Redesigning a minibinder for the hydrolase GloC

Hydroxyacylglutathione hydrolase GloC is a glyoxalase II enzyme, part of the pathway that detoxifies methylglyoxal. The site considered here is built mostly from loops and mixes hydrophobic patches with positively charged side chains.

The target sequence was: MNLPSPALIRETFPVGPLQCNCTIIGDPISKKAIVVDPGGNHELILARLDALGLKVVSIIHTHAHLDHFLASGQLKEKTGATLHLHKEDQFLWDNLEMQCQMFGVPYTPVPSPDRWLADDEELACGCGVALHTPGHTPGSMSFWFSEAKLLIAGDTLFRRGVGRTDLWGGDQATIVRSIKQRLYTLDEDATVVTGHGPDTRLGDEMRDNPFVRA

The starting binder, a helical protein of 66 residues, was: MELTFEEFKKIYEEIFELFLNGELDDEDAKYLRKVLSFVTNDVFQKVTEEFNSDEFDYFMNRIVYI

A model of the two together, with the target as the first chain:
Amino acid sequence: MNLPSPALIRETFPVGPLQCNCTIIGDPISKKAIVVDPGGNHELILARLDALGLKVVSIIHTHAHLDHFLASGQLKEKTGATLHLHKEDQFLWDNLEMQCQMFGVPYTPVPSPDRWLADDEELACGCGVALHTPGHTPGSMSFWFSEAKLLIAGDTLFRRGVGRTDLWGGDQATIVRSIKQRLYTLDEDATVVTGHGPDTRLGDEMRDNPFVRA
Amino acid sequence: MELTFEEFKKIYEEIFELFLNGELDDEDAKYLRKVLSFVTNDVFQKVTEEFNSDEFDYFMNRIVYI
């Protein structure tokens, strides 16, 4: 008997001072979860995890701009989840206080990451894989959940946009290469969850993105 | 004090006009980022639903977000 697989649990909502899209990915069988980019509002994130009946095991980050990890320390403290980041963004993570001062955001210390994400690494749940997609930052990651046709692109790919590359460590040629080689080779029917603002469809960006097309 | 959708919209439209006229400076962008921090999650979700436009996305992605 071929029963359908239970759908991945996914909730995305804006958090923090720049309305970063935080995503909860939950396994409906094990009830384990990962949280992506908890940029603020740790009590809201905890309330959503509780409402979904999920236990977060990993907090993973698309990149280490301040607005994507301001709540990571508080979440780790409350849940025991491990913090994951690509090593090439360590310099941004280690300079959270400076970033907060530059953008006028209150600073709360965040502990060092517990693990370095690797390219093509399997994630804790959801049959997801981490993809190294540098350019917005040197350690920018995207997270691909093939069964769900879900791509969490952080600030690499937006609806009709791409991440800016004029901040510390950014590079325009690199982000274009990352999008073409790592994202535009995925399933065109995928839903793209961006770091800010609305979802998009990957196939639509392949054809119609004004900055980078397939 | 939290901003309503209409209060955010008015401020956004004023700043966006500066952008269109080539008059936007770094302090205007910083001000809009600060204003965004006074918008609740629920109101921001309304913003993305109501503005749902390439112009809004372009401005936010290129000027406001980091």

On the target, one side of the site holds P14, P17, L18 and Q19, with F103 nearby. Histidines including H136 and H196 lie within it, and another side is formed by the loop carrying F158, R159 and R164. Each design was made from the best binder so far, called the template. All structures and binding effects described here were computed by a model, and none was measured in an experiment.

The first design combined R33Y+Y65D. In the starting binder, R33 on helix 2 rested against the target's L18 and F103, close to the like charge of target R164. Binder Y65, in the tail, lay against target H196 and hydrogen bonded through its backbone to R164. The pair underperformed badly in silico and was dropped. The model could not place the binder with confidence, so there were no new contacts to interpret and no way to divide the blame.

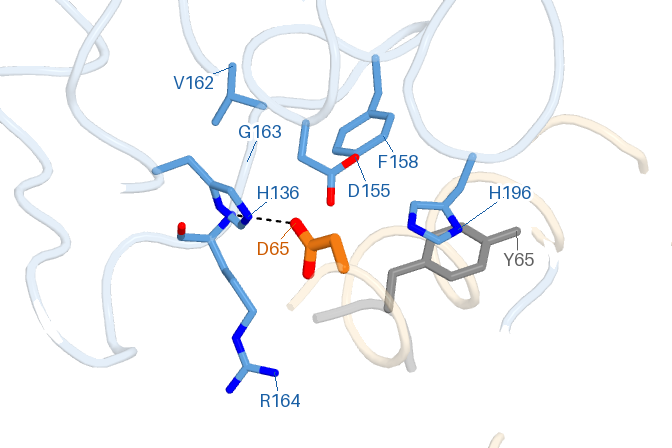
Y65D with target residues including H136, R164 and H196; in close-ups, the old side chain is gray, the new one orange and the target's residues blue. The close-ups each come from a single predicted structure, whose polar contacts are dashed; a bond that most other predictions lack is treated as absent in the text.

N41V+F44L altered helix 3. Binder N41 had touched target P14 and hydrogen bonded to its backbone, while binder F44 leaned on P14 and Q19. This design was less likely to bind, by the model, and was set aside. No reliable pose emerged. Valine cannot make a side-chain hydrogen bond and leucine offers less surface than phenylalanine, so either loss could have mattered.

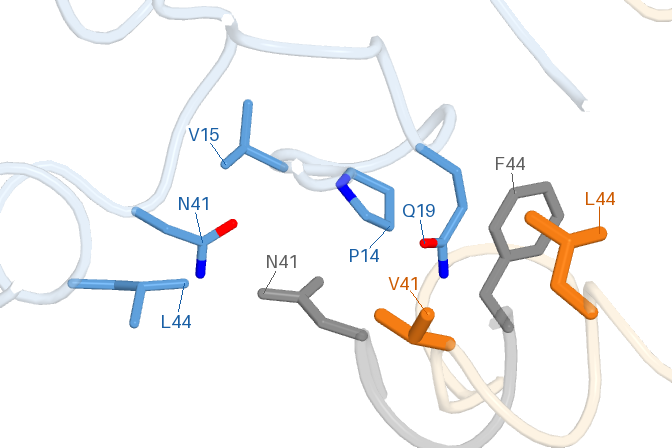
N41V+F44L near the target's P14, V15 and Q19.

Y65T changed only the tail tyrosine, replacing the ring that lay on target H196 with a small, branched, polar side chain. It was predicted to impair binding severely, and the starting template stayed. The binder's placement was again uncertain. Threonine has the same backbone groups to offer target R164, which suggests that the tyrosine side chain itself mattered, perhaps by covering H196 and steadying the tail.

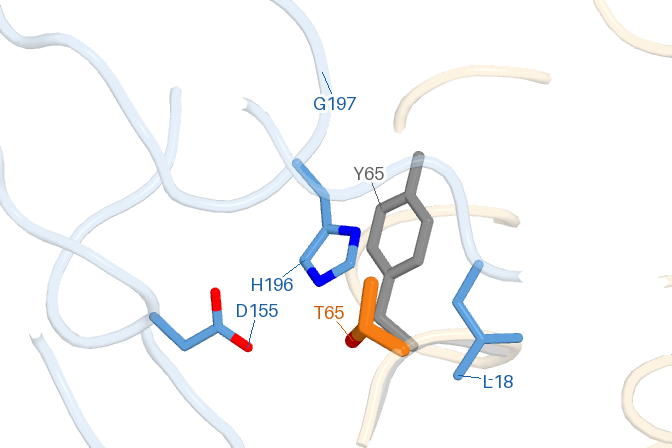
Y65T with the target's L18, D155, H196 and G197.

Next came I66L, at the binder's last residue. The isoleucine nestled among the target's L18, L66, D67, F103 and L167, with a hydrogen bond from its backbone to H136. Predicted binding was essentially unchanged, and the template kept isoleucine. Leucine preserved those contacts and added target H65, while binder K30 came to touch F103. The pocket seemed to accept either branching pattern in a hydrophobic side chain of this size.

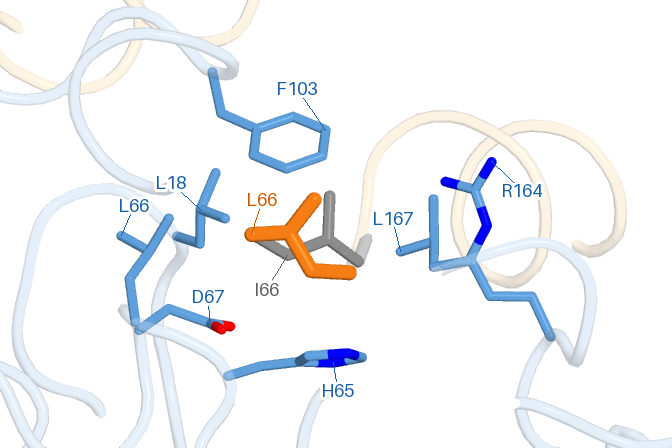
I66L among the target's L18, H65, L66, D67, F103 and L167.

T48L replaced a helix 3 threonine that had no lasting contact with the target. The modelled interface improved, and this design became the template. The leucine reached target G197, and binder S37 gained a backbone-to-backbone hydrogen bond with target P17. Glycine has no side chain to shield its backbone, so a longer nonpolar residue could plausibly settle against it. Leucine also favors helices more than threonine does, which may have steadied this segment.

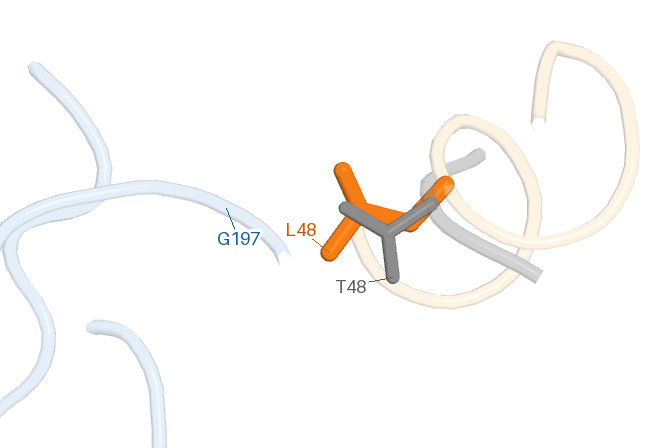
T48L beside the target's G197.

On helix 4, N61D+R62M changed two neighbors. Binder N61 had touched target F158, and binder R62 had lain along target R164 while hydrogen bonding to the backbone of V162 and G163. The design underperformed the template in silico and was not kept. D61 still touched F158, and M62 still lay along R164, which now bonded to the backbones of binder M62 and I63. However, the old arginine's bonds were gone, as were binder S37's bond to P17 and the contacts of binder F44 with P14 and L48 with G197. Methionine's side chain cannot donate hydrogen bonds, a plausible cost, though the aspartate may also have contributed.

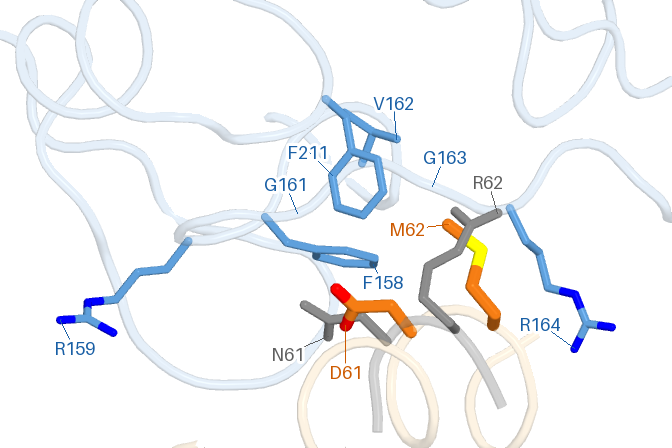
N61D+R62M with the target's F158, R159, V162, G163 and R164.

N52E put a negative charge on a binder loop residue that hydrogen bonded to target R159. By the model, binding became less likely, so asparagine stayed. Although glutamate can form a salt bridge with arginine, E52 found no stable partner on the target. Its extra length may have spoiled the geometry, or it may have been repelled by binder D57, which already paired with R159.

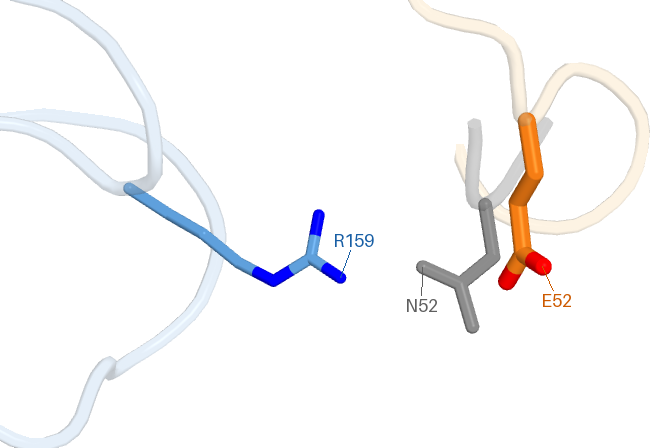
N52E and the target's R159.

In F44L+D57Y, the binder exchanged the phenylalanine lying on target P14 and Q19 and the aspartate that formed the salt bridge with target R159. The modelled interface deteriorated, and neither substitution was carried forward. Binder L44 kept the same partners, while Y57 hydrogen bonded to R159 and touched target P198. Binder R62, meanwhile, lost its hold on V162, G163 and R164. Trading a charge pair for a neutral hydrogen bond may have loosened helix 4 from that loop, but the effect could not be separated from that of F44L.

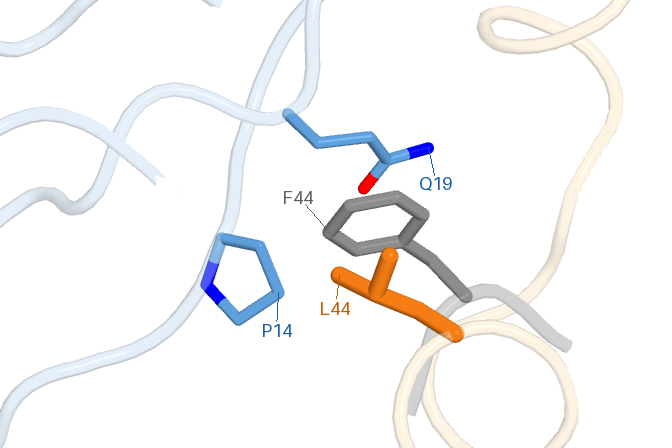
F44L with the target's P14 and Q19.

N61Q lengthened the binder side chain that touched target F158 by a single methylene group. It outperformed the template in silico and was carried forward alongside T48L. Glutamine stayed against F158 and added a hydrogen bond to the backbone of target R159, although binder R62 gave up its bond to G163. The extra reach probably let the same neutral amide find a partner that asparagine could not.

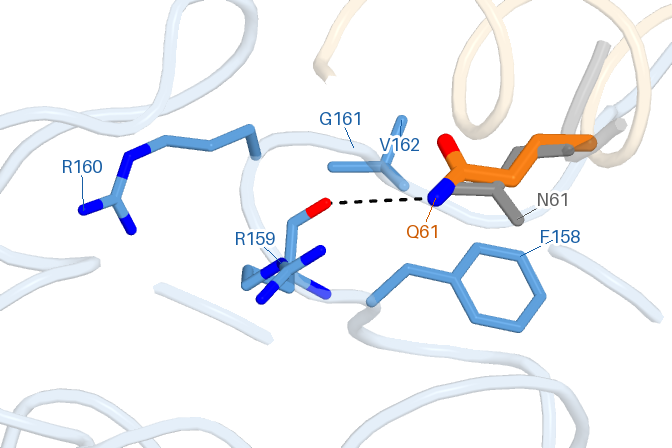
N61Q along the target loop from F158 to V162.

F44H+Y58I replaced two of the binder's aromatic residues, F44 against target P14 and Q19, and Y58 against target F211. This design was far less likely to bind, by the model, and was discarded. H44 retained only Q19, and I58 made no persistent contact. Binder S37 moved from target P17 to P106, while target Q19 lost its bond to the backbone of binder L36 and paired with binder N41 and Q45. Reduced hydrophobic contact on both sides of the site may have let the binder shift, though neither substitution was tested alone.

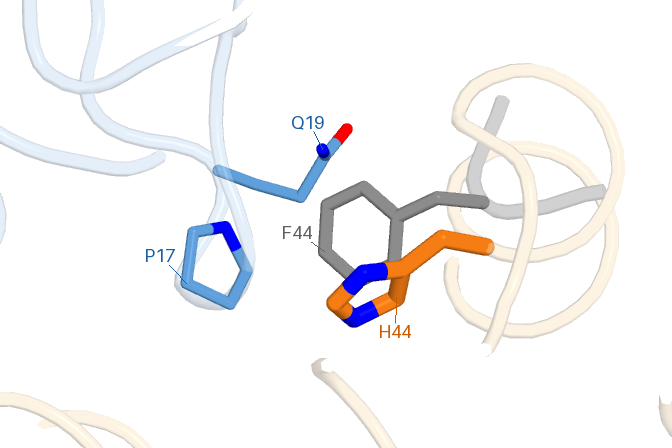
F44H with the target's P17 and Q19, the old binder laid onto the new pose.

R33Y was then tried by itself, removing the binder arginine that lay across target L18 and F103 near the positive charge of R164. The model predicted a large impairment of binding, and the template was retained. Tyrosine still touched L18 and F103, but binder S37 left P17 and binder L36 lost its backbone bond to Q19. Binder N41 and Q45 bonded to Q19 instead, and F44 reached L18. Any relief of charge repulsion was apparently outweighed, perhaps because a rigid ring could not fit like a flexible arginine without displacing helix 2.

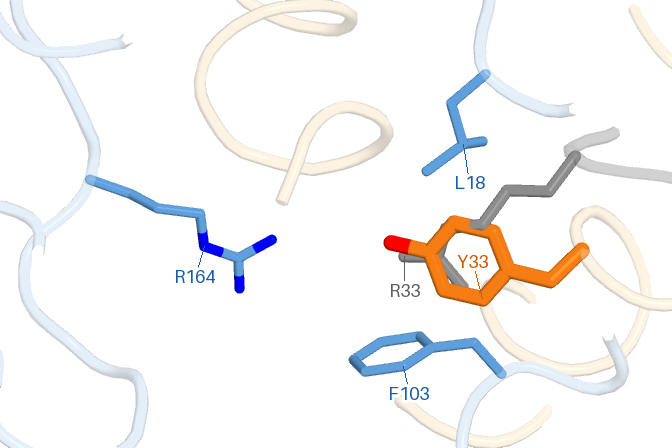
R33Y with the target's L18, F103 and R164.

S37L enlarged the helix 2 serine that sat against target P17 and shared a backbone hydrogen bond with it. The modelled interface deteriorated sharply, so serine stayed. Leucine touched target P17 and P106, but the backbone bond disappeared, along with those from binder L36 and V39 to Q19. Binder F44 also lost P14, while binder N41 gained a bond to Q19. A small side chain was probably what allowed the two backbones to approach closely.

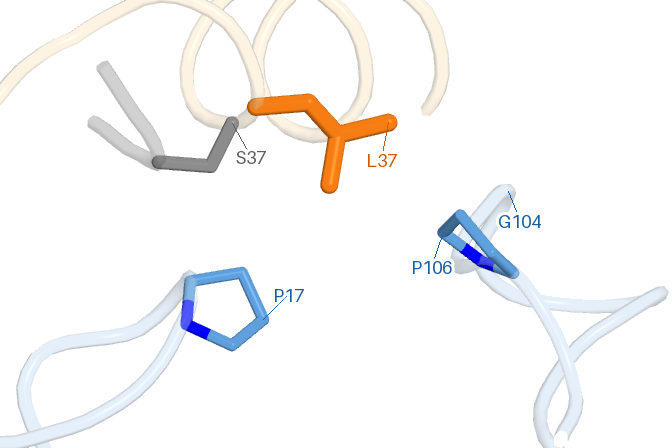
S37L with the target's P17, G104 and P106.

F44Y+Q45F returned to helix 3, where both original residues touched target P14 and F44 also met Q19. The pair was predicted to improve binding and joined T48L and N61Q in the template. Y44 and F45 kept their predecessors' partners, and binder I63 gained a hydrogen bond from its backbone to target R164. Aromatic rings often stack well on proline, so a more aromatic surface may have suited P14. The benefit could have come from either substitution or both.

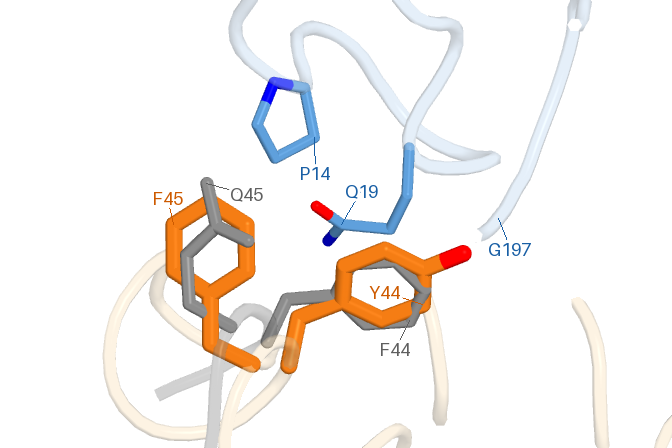
F44Y+Q45F with the target's P14, Q19 and G197.

R33Y+L36V changed two positions on helix 2. Binder R33 lay on target L18 and F103, while binder L36 touched L18 and Q19 and bonded to Q19 through its backbone. The design underperformed by a wide margin in silico and was dropped. The model settled on no dependable arrangement for the complex. Since R33Y had already been costly alone, this result said little about the valine.

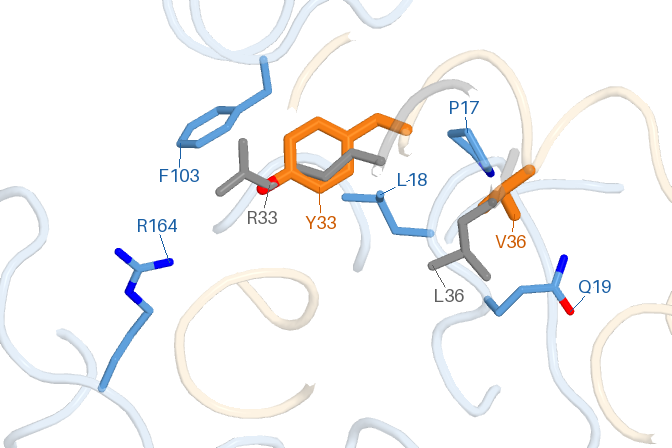
R33Y+L36V with the target's P17, L18, Q19, F103 and R164.

Y12V shrank a residue on the binder's first helix that made no regular contact with the target. It was predicted to impair binding, and tyrosine was kept. Valine did not engage the target either, yet binder L36 stopped resting on Q19, L48 left G197, and I63 lost its bond to R164. Direct contacts did not explain this. The tyrosine may have supported the binder's own fold and so helped position the interface helices.

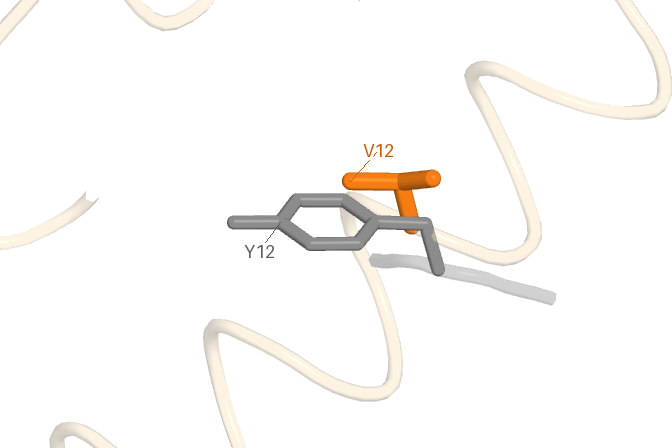
Y12V, with no target residue close enough to be drawn.

R33Y was tested alone again, now on the template carrying Y44 and F45, where the arginine still touched target L18 and F103. Binding became much less likely, by the model, and arginine stayed. This time Y33 touched only F103. Binder L36 no longer rested on Q19, and the backbone bonds from binder S37 to P17 and V39 to Q19 were lost. A new bond from binder R62's backbone to R164 and a contact between binder Y65 and F158 did not compensate. In both templates, the tyrosine seemed to unseat helix 2.

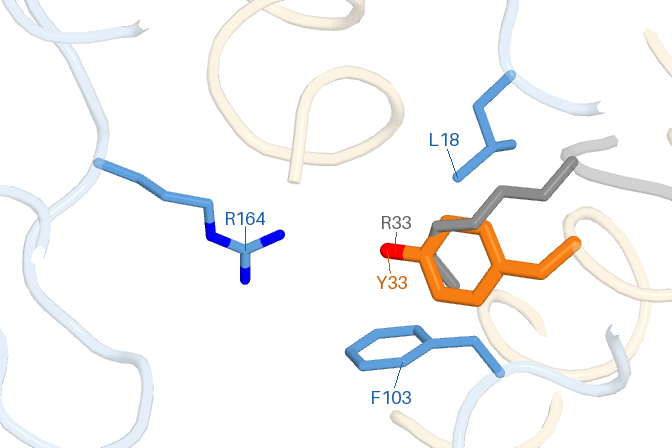
R33Y beside the target's L18, F103 and R164.

L36V on its own shortened the binder leucine that lay against target L18 and Q19 and offered its backbone to Q19. The modelled interface deteriorated greatly, leaving the template unchanged. Valine only grazed target P17, and the backbone bonds from binder S37 to P17 and I63 to R164 disappeared. Hydrophobicity alone was evidently insufficient: valine probably lacked the reach, and its branching next to the backbone is less suited to a helix.

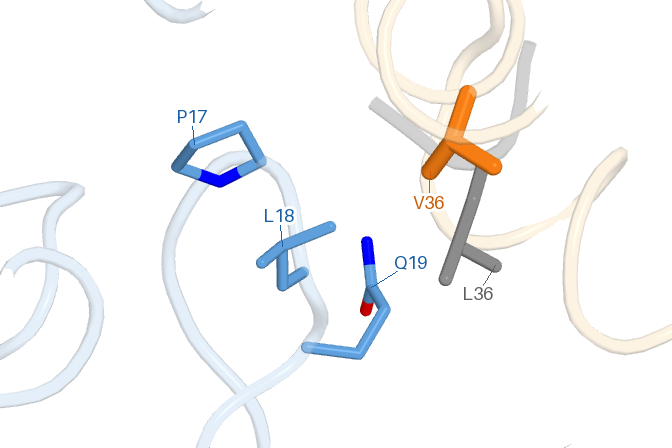
L36V with the target's P17, L18 and Q19.

The best design overall carried F44Y+Q45F+T48L+N61Q. It far outperformed the starting binder in silico, and the model was confident in its interface.

Its sequence was: MELTFEEFKKIYEEIFELFLNGELDDEDAKYLRKVLSFVTNDVYFKVLEEFNSDEFDYFMQRIVYI

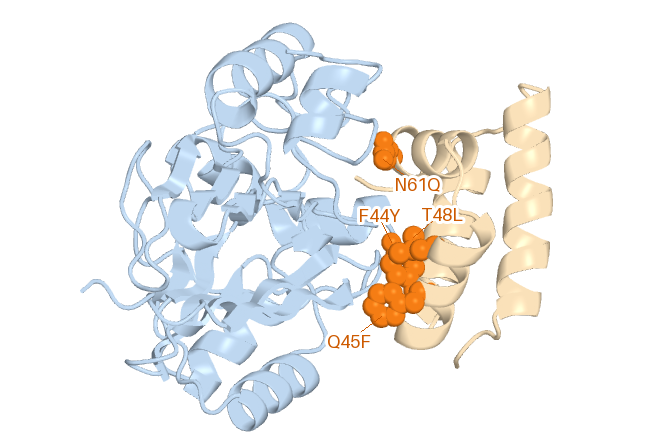
The whole final complex, with the target in pale blue, the binder in pale orange and the side chains that differ from the start as orange spheres.

The predictions favored a binder that lay close along the target's P17, L18 and Q19. That meant a flexible arginine at binder position 33 despite the nearby like charge, leucine at 36 and a small serine at 37, with backbone hydrogen bonds from positions 36, 37 and 39. On helix 3, they favored aromatic residues at 44 and 45 against target P14, as a pair, and leucine at 48 over target G197.

Along the target loop from F158 to R164, the model preferred polar groups of the proper reach: asparagine at binder position 52 and glutamine at 61. The best design also kept its D57 salt bridge, R62 hydrogen bonding and Y58 against target F211, although these were only changed in combinations. In the binder's tail, the predictions favored tyrosine at 65 over target H196 and either isoleucine or leucine at 66 in the largely hydrophobic pocket. They argued against tyrosine at 33, a shorter side chain at 36, bulk at 37, glutamate at 52 and small residues at 65, and against trimming binder Y12, even though it lay outside the interface.